Mutating a nanobody against the toxin CcdB

Target, CcdB from Myxococcota (possibly one domain of the protein): MAQFDVYKNVRGGKFSLLLDVQTDLLARLATRVVVPMATVKQYGATPISRLNPIFKIQGARYVLVFQELAAIEANGLGEQVGTLAAHRAELVAALDLLLTGI

Starting nanobody (VHH): QVQLVESGGGSVQAGGSLRLSCAASGVTFSIIAMGWFRQAPGKQREFVAAISLLFDKTYYADSVKGRFTITRDNAKNTMYLQMDSLKPEDTAVYYCNAHTVFRGEPLSKYWGQGTQVTVSS

Here is the predicted structure of the unmutated complex.
Amino acid sequence: MAQFDVYKNVRGGKFSLLLDVQTDLLARLATRVVVPMATVKQYGATPISRLNPIFKIQGARYVLVFQELAAIEANGLGEQVGTLAAHRAELVAALDLLLTGI
Amino acid sequence: QVQLVESGGGSVQAGGSLRLSCAASGVTFSIIAMGWFRQAPGKQREFVAAISLLFDKTYYADSVKGRFTITRDNAKNTMYLQMDSLKPEDTAVYYCNAHTVFRGEPLSKYWGQGTQVTVSS
């Protein structure tokens, strides 16, 4: 598991993918901090600029819903389907807004 | 649940230094970020500095860059704000906060009670 890897959500539902944002250097391995991801169609709401970036994963567009950041047990992460590590700057910018309010 | 206790506030003359501490207790492994905000009389609370544990990154308001340094001691679960070259406009109540994520709970934000910093001309 590496930071910014994308996994299937074992529980399924609207948030079908999970972005892992945890670093092993700073956290315990029993849980992972994830950002839930939904397809643009299933999300339904207007994405908030900077807070809800959109990326293509395996041909579909996914909204990253940073305001729904959650901790889950590692067994809630299914098959890895990609990574967003190349988009670190945008991912960090979304967290900046969430954590600092600016 | 996380509890935050600030310390290190006080009075100094302009140009002086202070070091604020924010000690975290409770479910501290759930903390993903910690930060400092301040509120001067008659003003809105404003961001000062933060540290993200997820991205190992520090953030500073433009008004404090180069003068303030945020650090964290993992062993003590304590965040520090080293404040150098203090100015009268830095006078405020300084609040520590933390963002937490814990299984079965939503993303949460906790605040300390605040510590007064007064900078005299």

No nanobody here has been made or assayed; all structures and binding outcomes are computed. Numbering is sequential along each chain, not by an antibody scheme.

The site centers on a helical stretch of the target bearing V92, L95, D96, L98, L99 and T100, with I102 at the chain's end. Beside it lie target Q3, F4, V21, V33 and the segment from L69 to E73. The nanobody's CDR2 covers one side: L54 and F55 share target L95, while K57 and Y59 bond to target D96. In CDR3, V101 and R103 lie along target residues 69 to 73, and L107 meets target L98. Binder A33 and H99 flank target L99, and framework F47 rests on target T100 and I102. The starting nanobody is the first lead.

Design 1. Carrying L54→F + F55→P + Y59→W, the binder is predicted to be greatly impaired relative to the current lead. No reliable pose emerges, so only the old contacts can be read. In CDR2, L54 lay against target V21, V33 and L95, F55 covered target Q3, F4, V92 and L95, and Y59 hydrogen-bonded to target D96. Proline may distort the loop, and the larger rings may not fit.

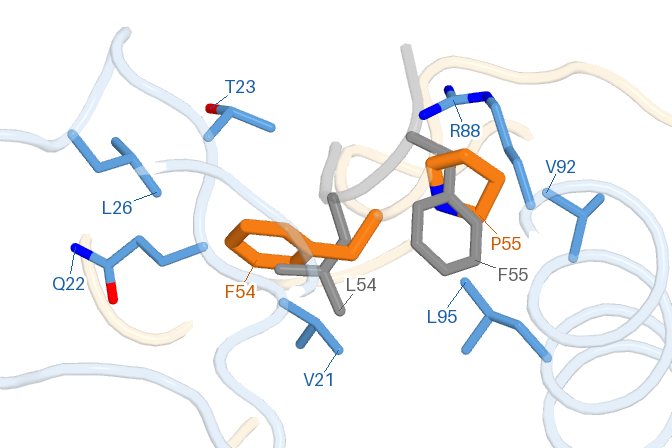
L54→F and F55→P near target V21, V92 and L95, with old side chains gray, new ones orange and target residues blue. Each close-up shows one of several predicted models, with close polar atoms joined by dashes; the description keeps to bonds found in a majority of the models.

Design 2. Judged against the current lead, A33→V + F55→L + K57→Y confers sharply diminished predicted binding. The binder's placement is again uncertain. Valine adds bulk where CDR1 meets target L99, leucine shrinks the side chain over target V92 and L95, and tyrosine cannot keep lysine's salt bridge to target D96. Their effects cannot be separated.

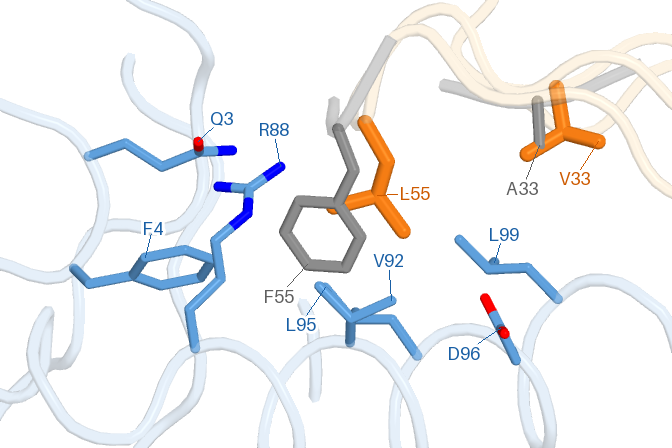
F55→L and A33→V near target V92, L95 and L99.

Design 3. Computed for F55→W + V101→Y + L107→I: much weaker binding, without a dependable pose. Binder V101 sat against target L69, A70 and A71, where tyrosine may lack room. Tryptophan also enlarges position 55, and isoleucine reshapes the side chain that met target L98.

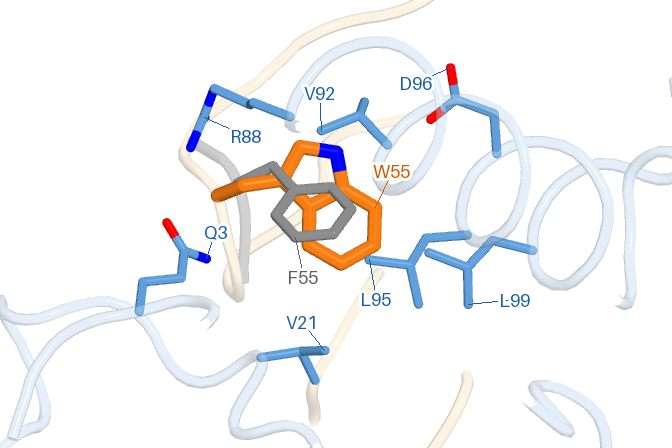
F55→W near target Q3, V92 and L95.

Design 4. The binder with L53→F + K57→R + L107→Y should bind far less avidly than the current lead. The model cannot place it with confidence. Arginine retains the charge that paired with target D96, so the new rings seem likelier causes. One replaces L53, which only grazed target T23 and L26, and the other replaces the leucine on target L98.

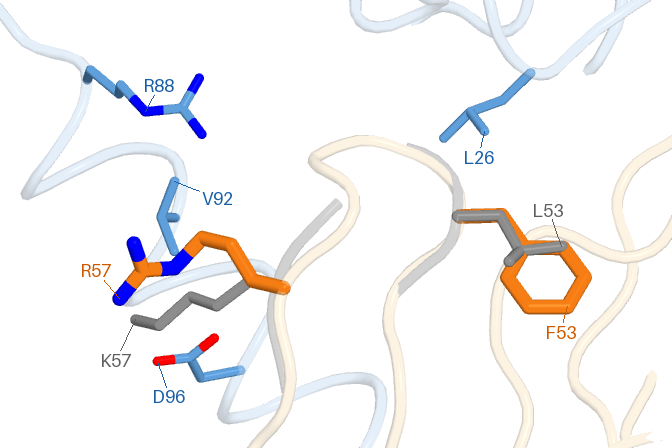
K57→R and L53→F, laid onto the earlier design's pose, near target L26, V92 and D96.

Design 5. On this prediction, H99→L + V101→A + L107→I would make binding weaker. The pose is unresolved. All three are CDR3 positions that touched the target: H99 at L99, V101 at L69 to A71, and L107 at L98. Alanine offers less surface than valine, which could account for part of the loss.

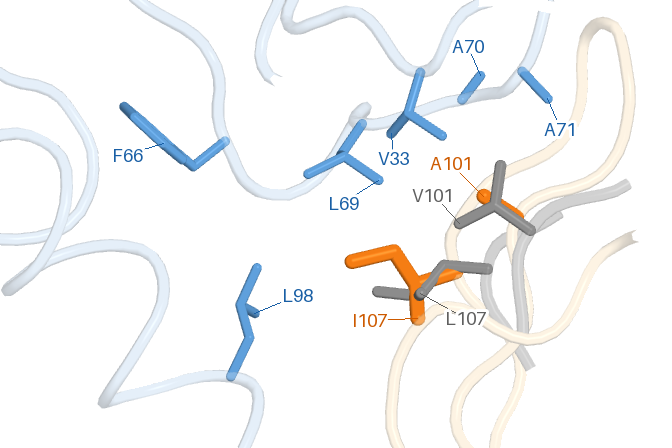
V101→A and L107→I near target L69, A70, A71 and L98.

Design 6. A33→N + A50→I + L107→P on the target: probable severe impairment. No trustworthy complex is obtained. Asparagine brings a polar group to the hydrophobic target L99, isoleucine adds bulk near target T100, and proline replaces the leucine on target L98 while constraining CDR3. Any of these could be costly.

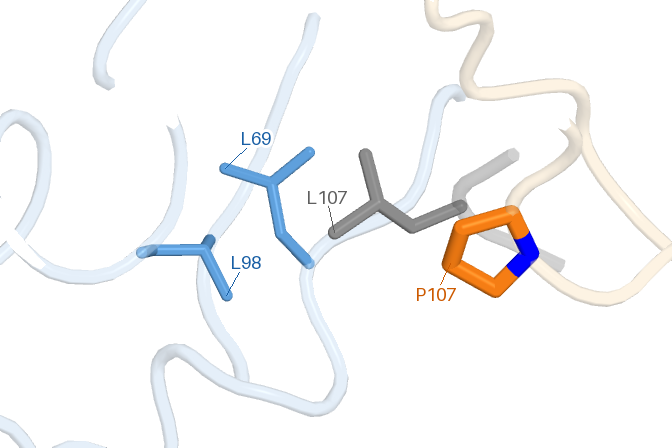
L107→P near target L69 and L98.

Design 7. With S52→L + L54→T, the binder is expected to be much poorer than the current lead, and its orientation is unclear. S52 only skirted target L95 and L99, but there may be no space there for leucine. Threonine is shorter and more polar than L54, and probably covers target V21, V33 and L95 less well.

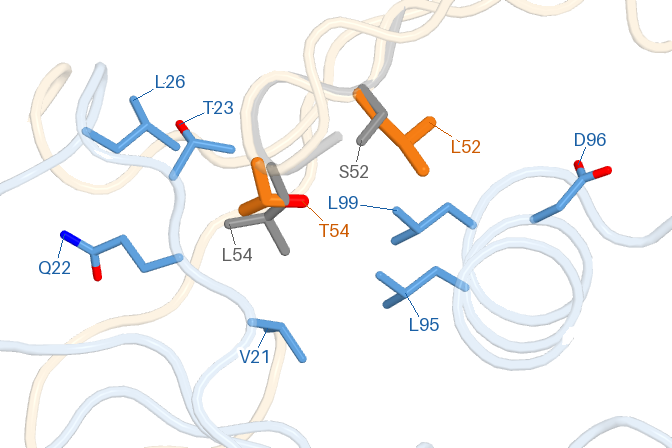
L54→T and S52→L near target V21, L95 and L99.

Design 8. Against the current lead, I32→V + F55→W + V101→S confers greatly reduced modelled binding, with no settled pose. I32 hardly reached target L69, whereas serine removes hydrophobic surface that lay on target L69 to A71. Tryptophan at 55 has now accompanied two large losses and may be oversized, though neither design isolates it.

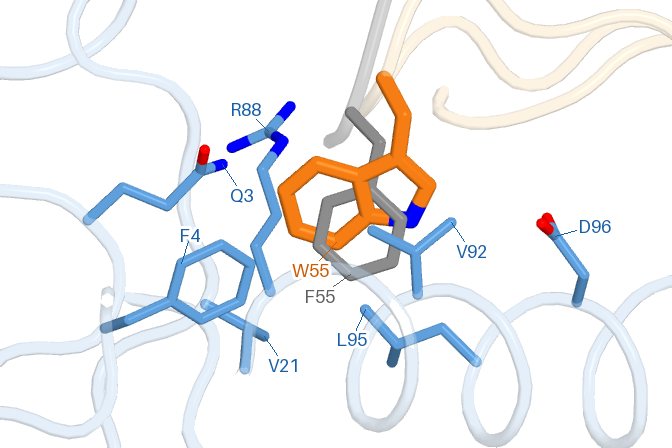
F55→W near target F4, V92 and L95.

Design 9. Computed for F29→Y + Y59→K: tighter binding. Y59 hydrogen-bonded to target D96; K59 still lies against that residue, and also reaches target I102 and hydrogen-bonds to its backbone. A flexible, positive side chain plausibly suits a spot between an aspartate and the chain's end. Binder F37 gains contact with target T100, while K57 loses its salt bridge. CDR1 position 29 stays peripheral, so the contacts point to K59 without proving it. This becomes the current lead.

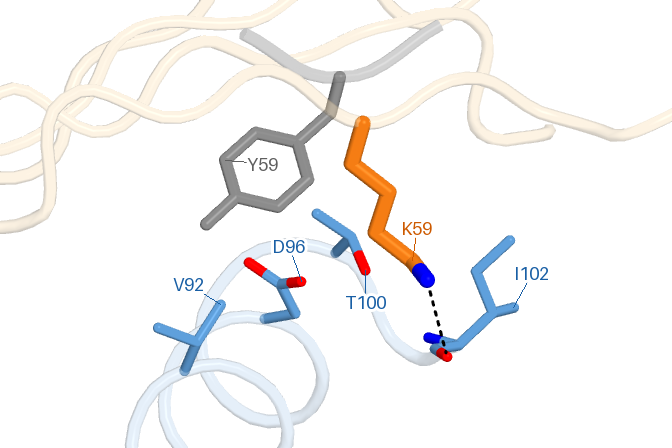
Y59→K near target D96, T100 and I102.

Design 10. The binder with F55→L + K57→R + R103→V should bind more avidly than the current lead. L55 keeps target V92 and L95, giving up target Q3, F4 and a backbone hydrogen bond to target R88. R57 restores the salt bridge to target D96 and packs against target V92, perhaps through its longer reach. V103 loses arginine's salt bridge to target E73 but lies along target T31, A71, I72 and E73; valine's shape often suits a strand surface. All three carry forward. F55→L and K57→R appeared in designs 2 and 4, so their companions evidently matter.

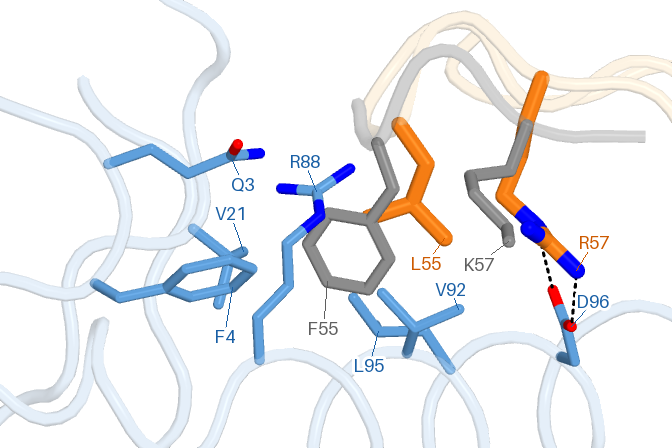
F55→L and K57→R near target R88, V92, L95 and D96.

Design 11. By prediction, A50→Y + R57→M + V101→M would weaken binding. Y50 adds a hydrogen bond to target D96 and packing on target L99 and T100, and M101 keeps valine's partners. However, M57 cannot form the salt bridge to target D96, binder K59 loses its bond to target I102, and binder A33 leaves target L99. The new contacts apparently do not repay these losses.

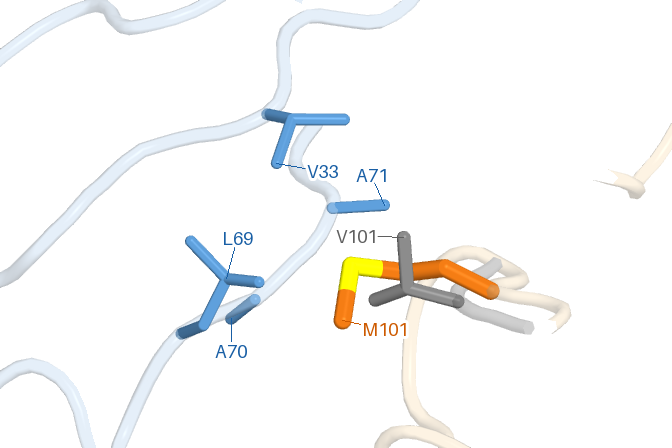
V101→M near target V33, L69, A70 and A71.

Design 12. F102→I + V103→I on the target: a probable wash. Binder position 102 only brushes target A71 with either side chain, and I103 meets the same target residues as valine. The extra carbon seems tolerated but finds no new partner. Design 10 remains the current lead.

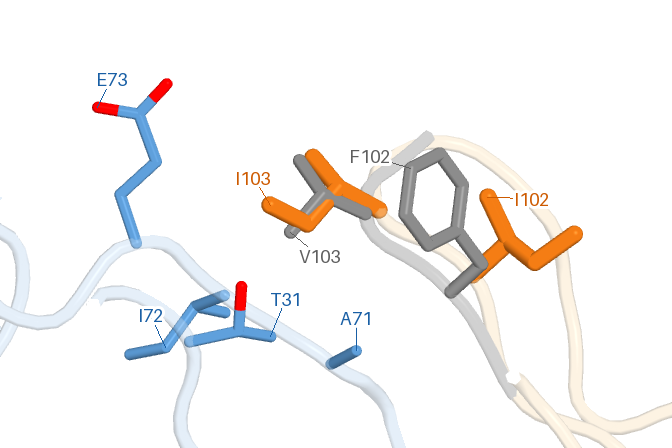
V103→I and F102→I near target T31, A71, I72 and E73.

Design 13. Carrying S52→T + L54→I + F102→M, the binder is predicted to improve on the current lead. I54 gives up target V21, keeps target V33 and the backbone bond to target Q3, and adds a backbone-to-backbone hydrogen bond with target T23. Branching close to the backbone may help set the loop there. T52 and M102 touch the target only lightly, yet cannot be ruled out as contributors. Binder K59 now sits near the like-charged target R50, a possible cost. This is the new lead.

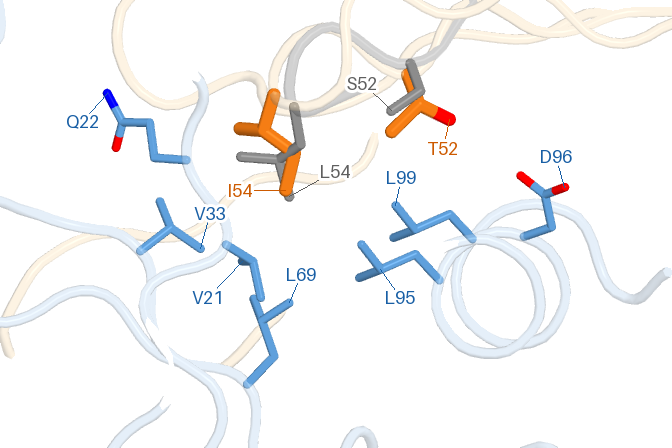
L54→I and S52→T near target V21, V33, D96 and L99.

Design 14. Compared with the current lead, R57→Y + L107→I confers far lower predicted affinity. Y57 stays on target V92 but turns the salt bridge to target D96 into a neutral hydrogen bond. I107 leaves target L98 for target L69, where it packs and pairs backbones. Both mutations have appeared only in losing designs, suggesting that the charge, the leucine contact or both matter.

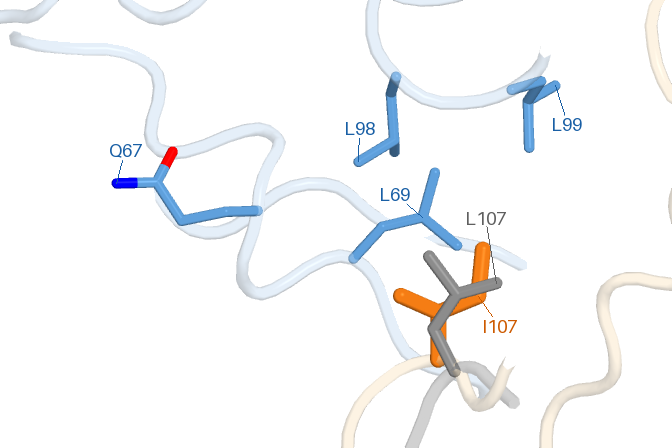
L107→I near target L69 and L98.

Design 15. Computed for L55→F + M102→S + V103→R: weaker binding. Positions 55 and 103 revert to their starting residues. F55 trades target V92 for V21, and R103 regains the salt bridge to target E73 but loses target T31, A71 and I72. S102 stays marginal, and binder A33 loses target L99. Broad packing at 103 may be worth more than that ion pair, consistent with design 10.

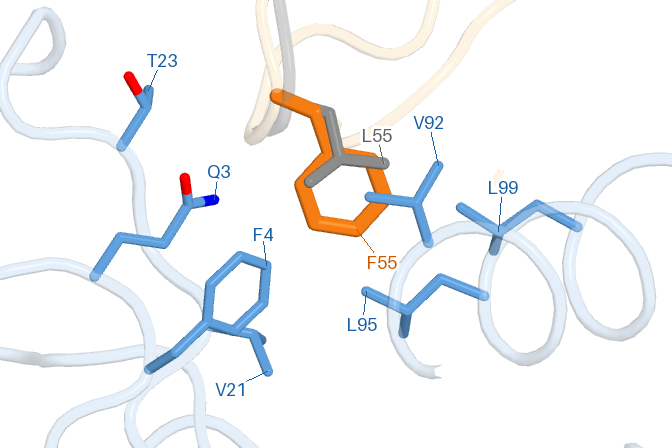
L55→F near target V21, V92 and L95.

Design 16. The binder with T52→K + D56→Y + V103→F should bind much less avidly than the current lead. No credible pose is available to explain this. D56 was only at the fringe, near target L25. Lysine could crowd position 52 beside target D96 and L99, as leucine may have in design 7, and a rigid ring at 103 may fit the target strand poorly.

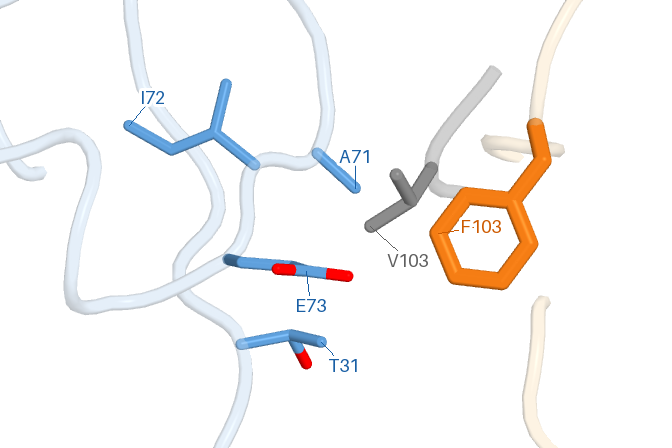
V103→F, laid onto the earlier design's pose, near target T31, A71, I72 and E73.

Design 17. On this prediction, T52→P + I54→L + K59→R would lower affinity. L54 contacts target V21 and T23 but loses target V33 and the backbone bond to T23. R59 keeps the salt bridge that lysine makes to target D96 in the current lead, but lets go of target I102. Charge alone therefore may not suffice at 59. P52 makes little contact, though it could reshape CDR2.

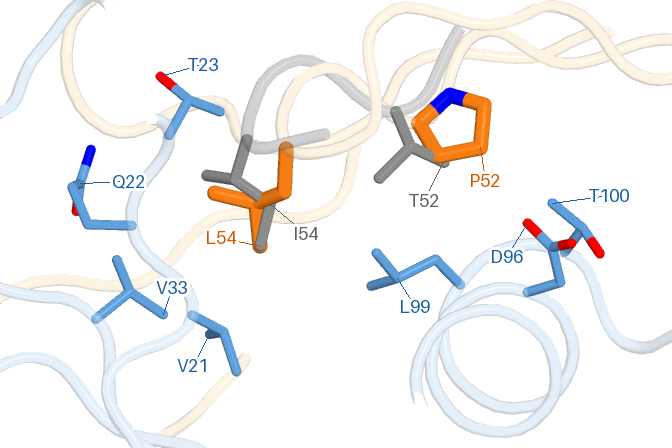
I54→L and T52→P near target V21, T23, V33 and D96.

Design 18. I32→L + L55→D + L107→N on the target: probable impairment. L32 gains packing on target V33 and L99, but D55 withdraws from target V92 and L95, a hydrophobic pair ill suited to a carboxylate. N107 exchanges target L98 for hydrogen bonds to the backbone of target Q67 and L69. Binder I54 also loses its bond to target Q3. The polar contacts seem a poor substitute for the lost leucines.

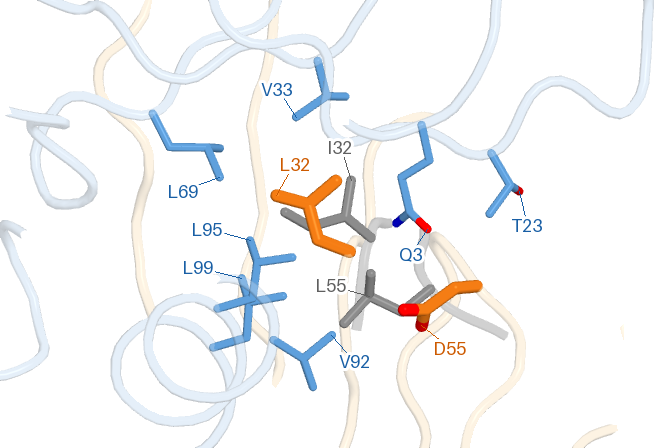
L55→D and I32→L near target V33, V92, L95 and L99.

Design 19. With T52→S + I54→M + R57→H, the binder is predicted to fall below the current lead. M54 keeps both backbone bonds and adds target V21, so its contacts do not explain the drop. S52 has no stable target partner, and binder A33 loses target L99. H57, likely mostly neutral, replaces the salt bridge to target D96 with a hydrogen bond, echoing design 14.

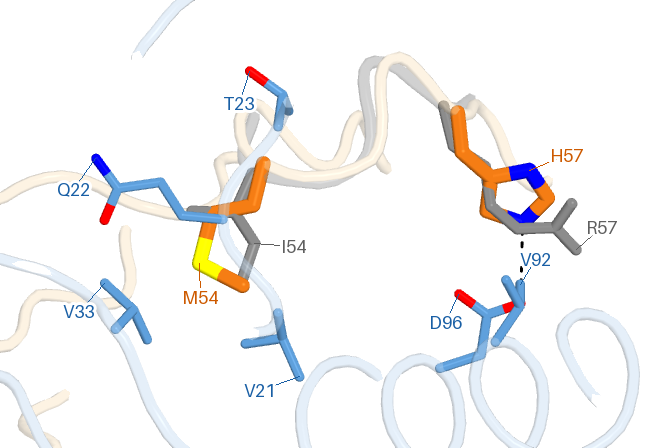
I54→M and R57→H near target V21, T23, V92 and D96.

The best overall is design 13, carrying F29→Y + S52→T + L54→I + F55→L + K57→R + Y59→K + F102→M + R103→V. It is predicted to bind far better than the starting nanobody, with a confidently modelled interface.

Final sequence: QVQLVESGGGSVQAGGSLRLSCAASGVTYSIIAMGWFRQAPGKQREFVAAITLILDRTKYADSVKGRFTITRDNAKNTMYLQMDSLKPEDTAVYYCNAHTVMVGEPLSKYWGQGTQVTVSS

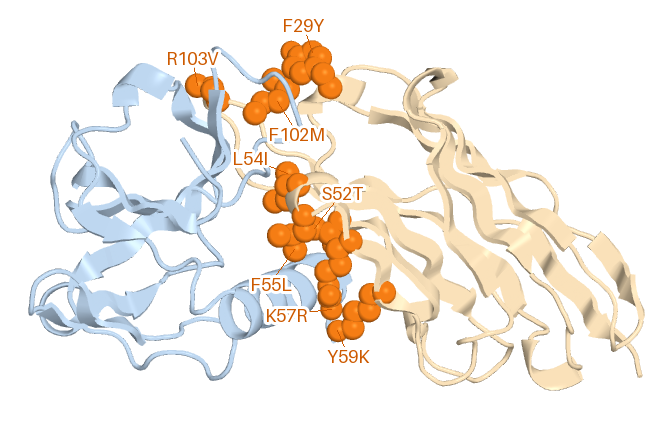
The whole final complex, with the target pale blue, the binder pale orange and side chains that differ from the start as orange spheres.

What this target wants has to be inferred, since no mutation was tried alone. The predictions favor positive charge around target D96: arginine at binder 57, and lysine at 59, which also holds target I102. Around this they favor medium-sized aliphatic side chains. Isoleucine at 54 covers target V33 while its backbone bonds to target Q3 and T23, and leucine at 55 covers target V92 and L95. In CDR3, valine at 101 and valine or isoleucine at 103 follow target residues 69 to 73, and leucine at 107 meets target L98. Binder A33, F47 and H99 complete the interface on target L99, T100 and I102.

The predictions disfavor neutral residues at 57, long side chains or proline at 52, tryptophan, proline or aspartate at 55, and aromatic rings at 54, 101 or 103. Every design that altered binder A33, V101 or L107 also fared worse. New hydrogen bonds did not rescue designs that gave up the salt bridge at 57 or the packing on the target's helix, so those contacts are the ones to preserve first.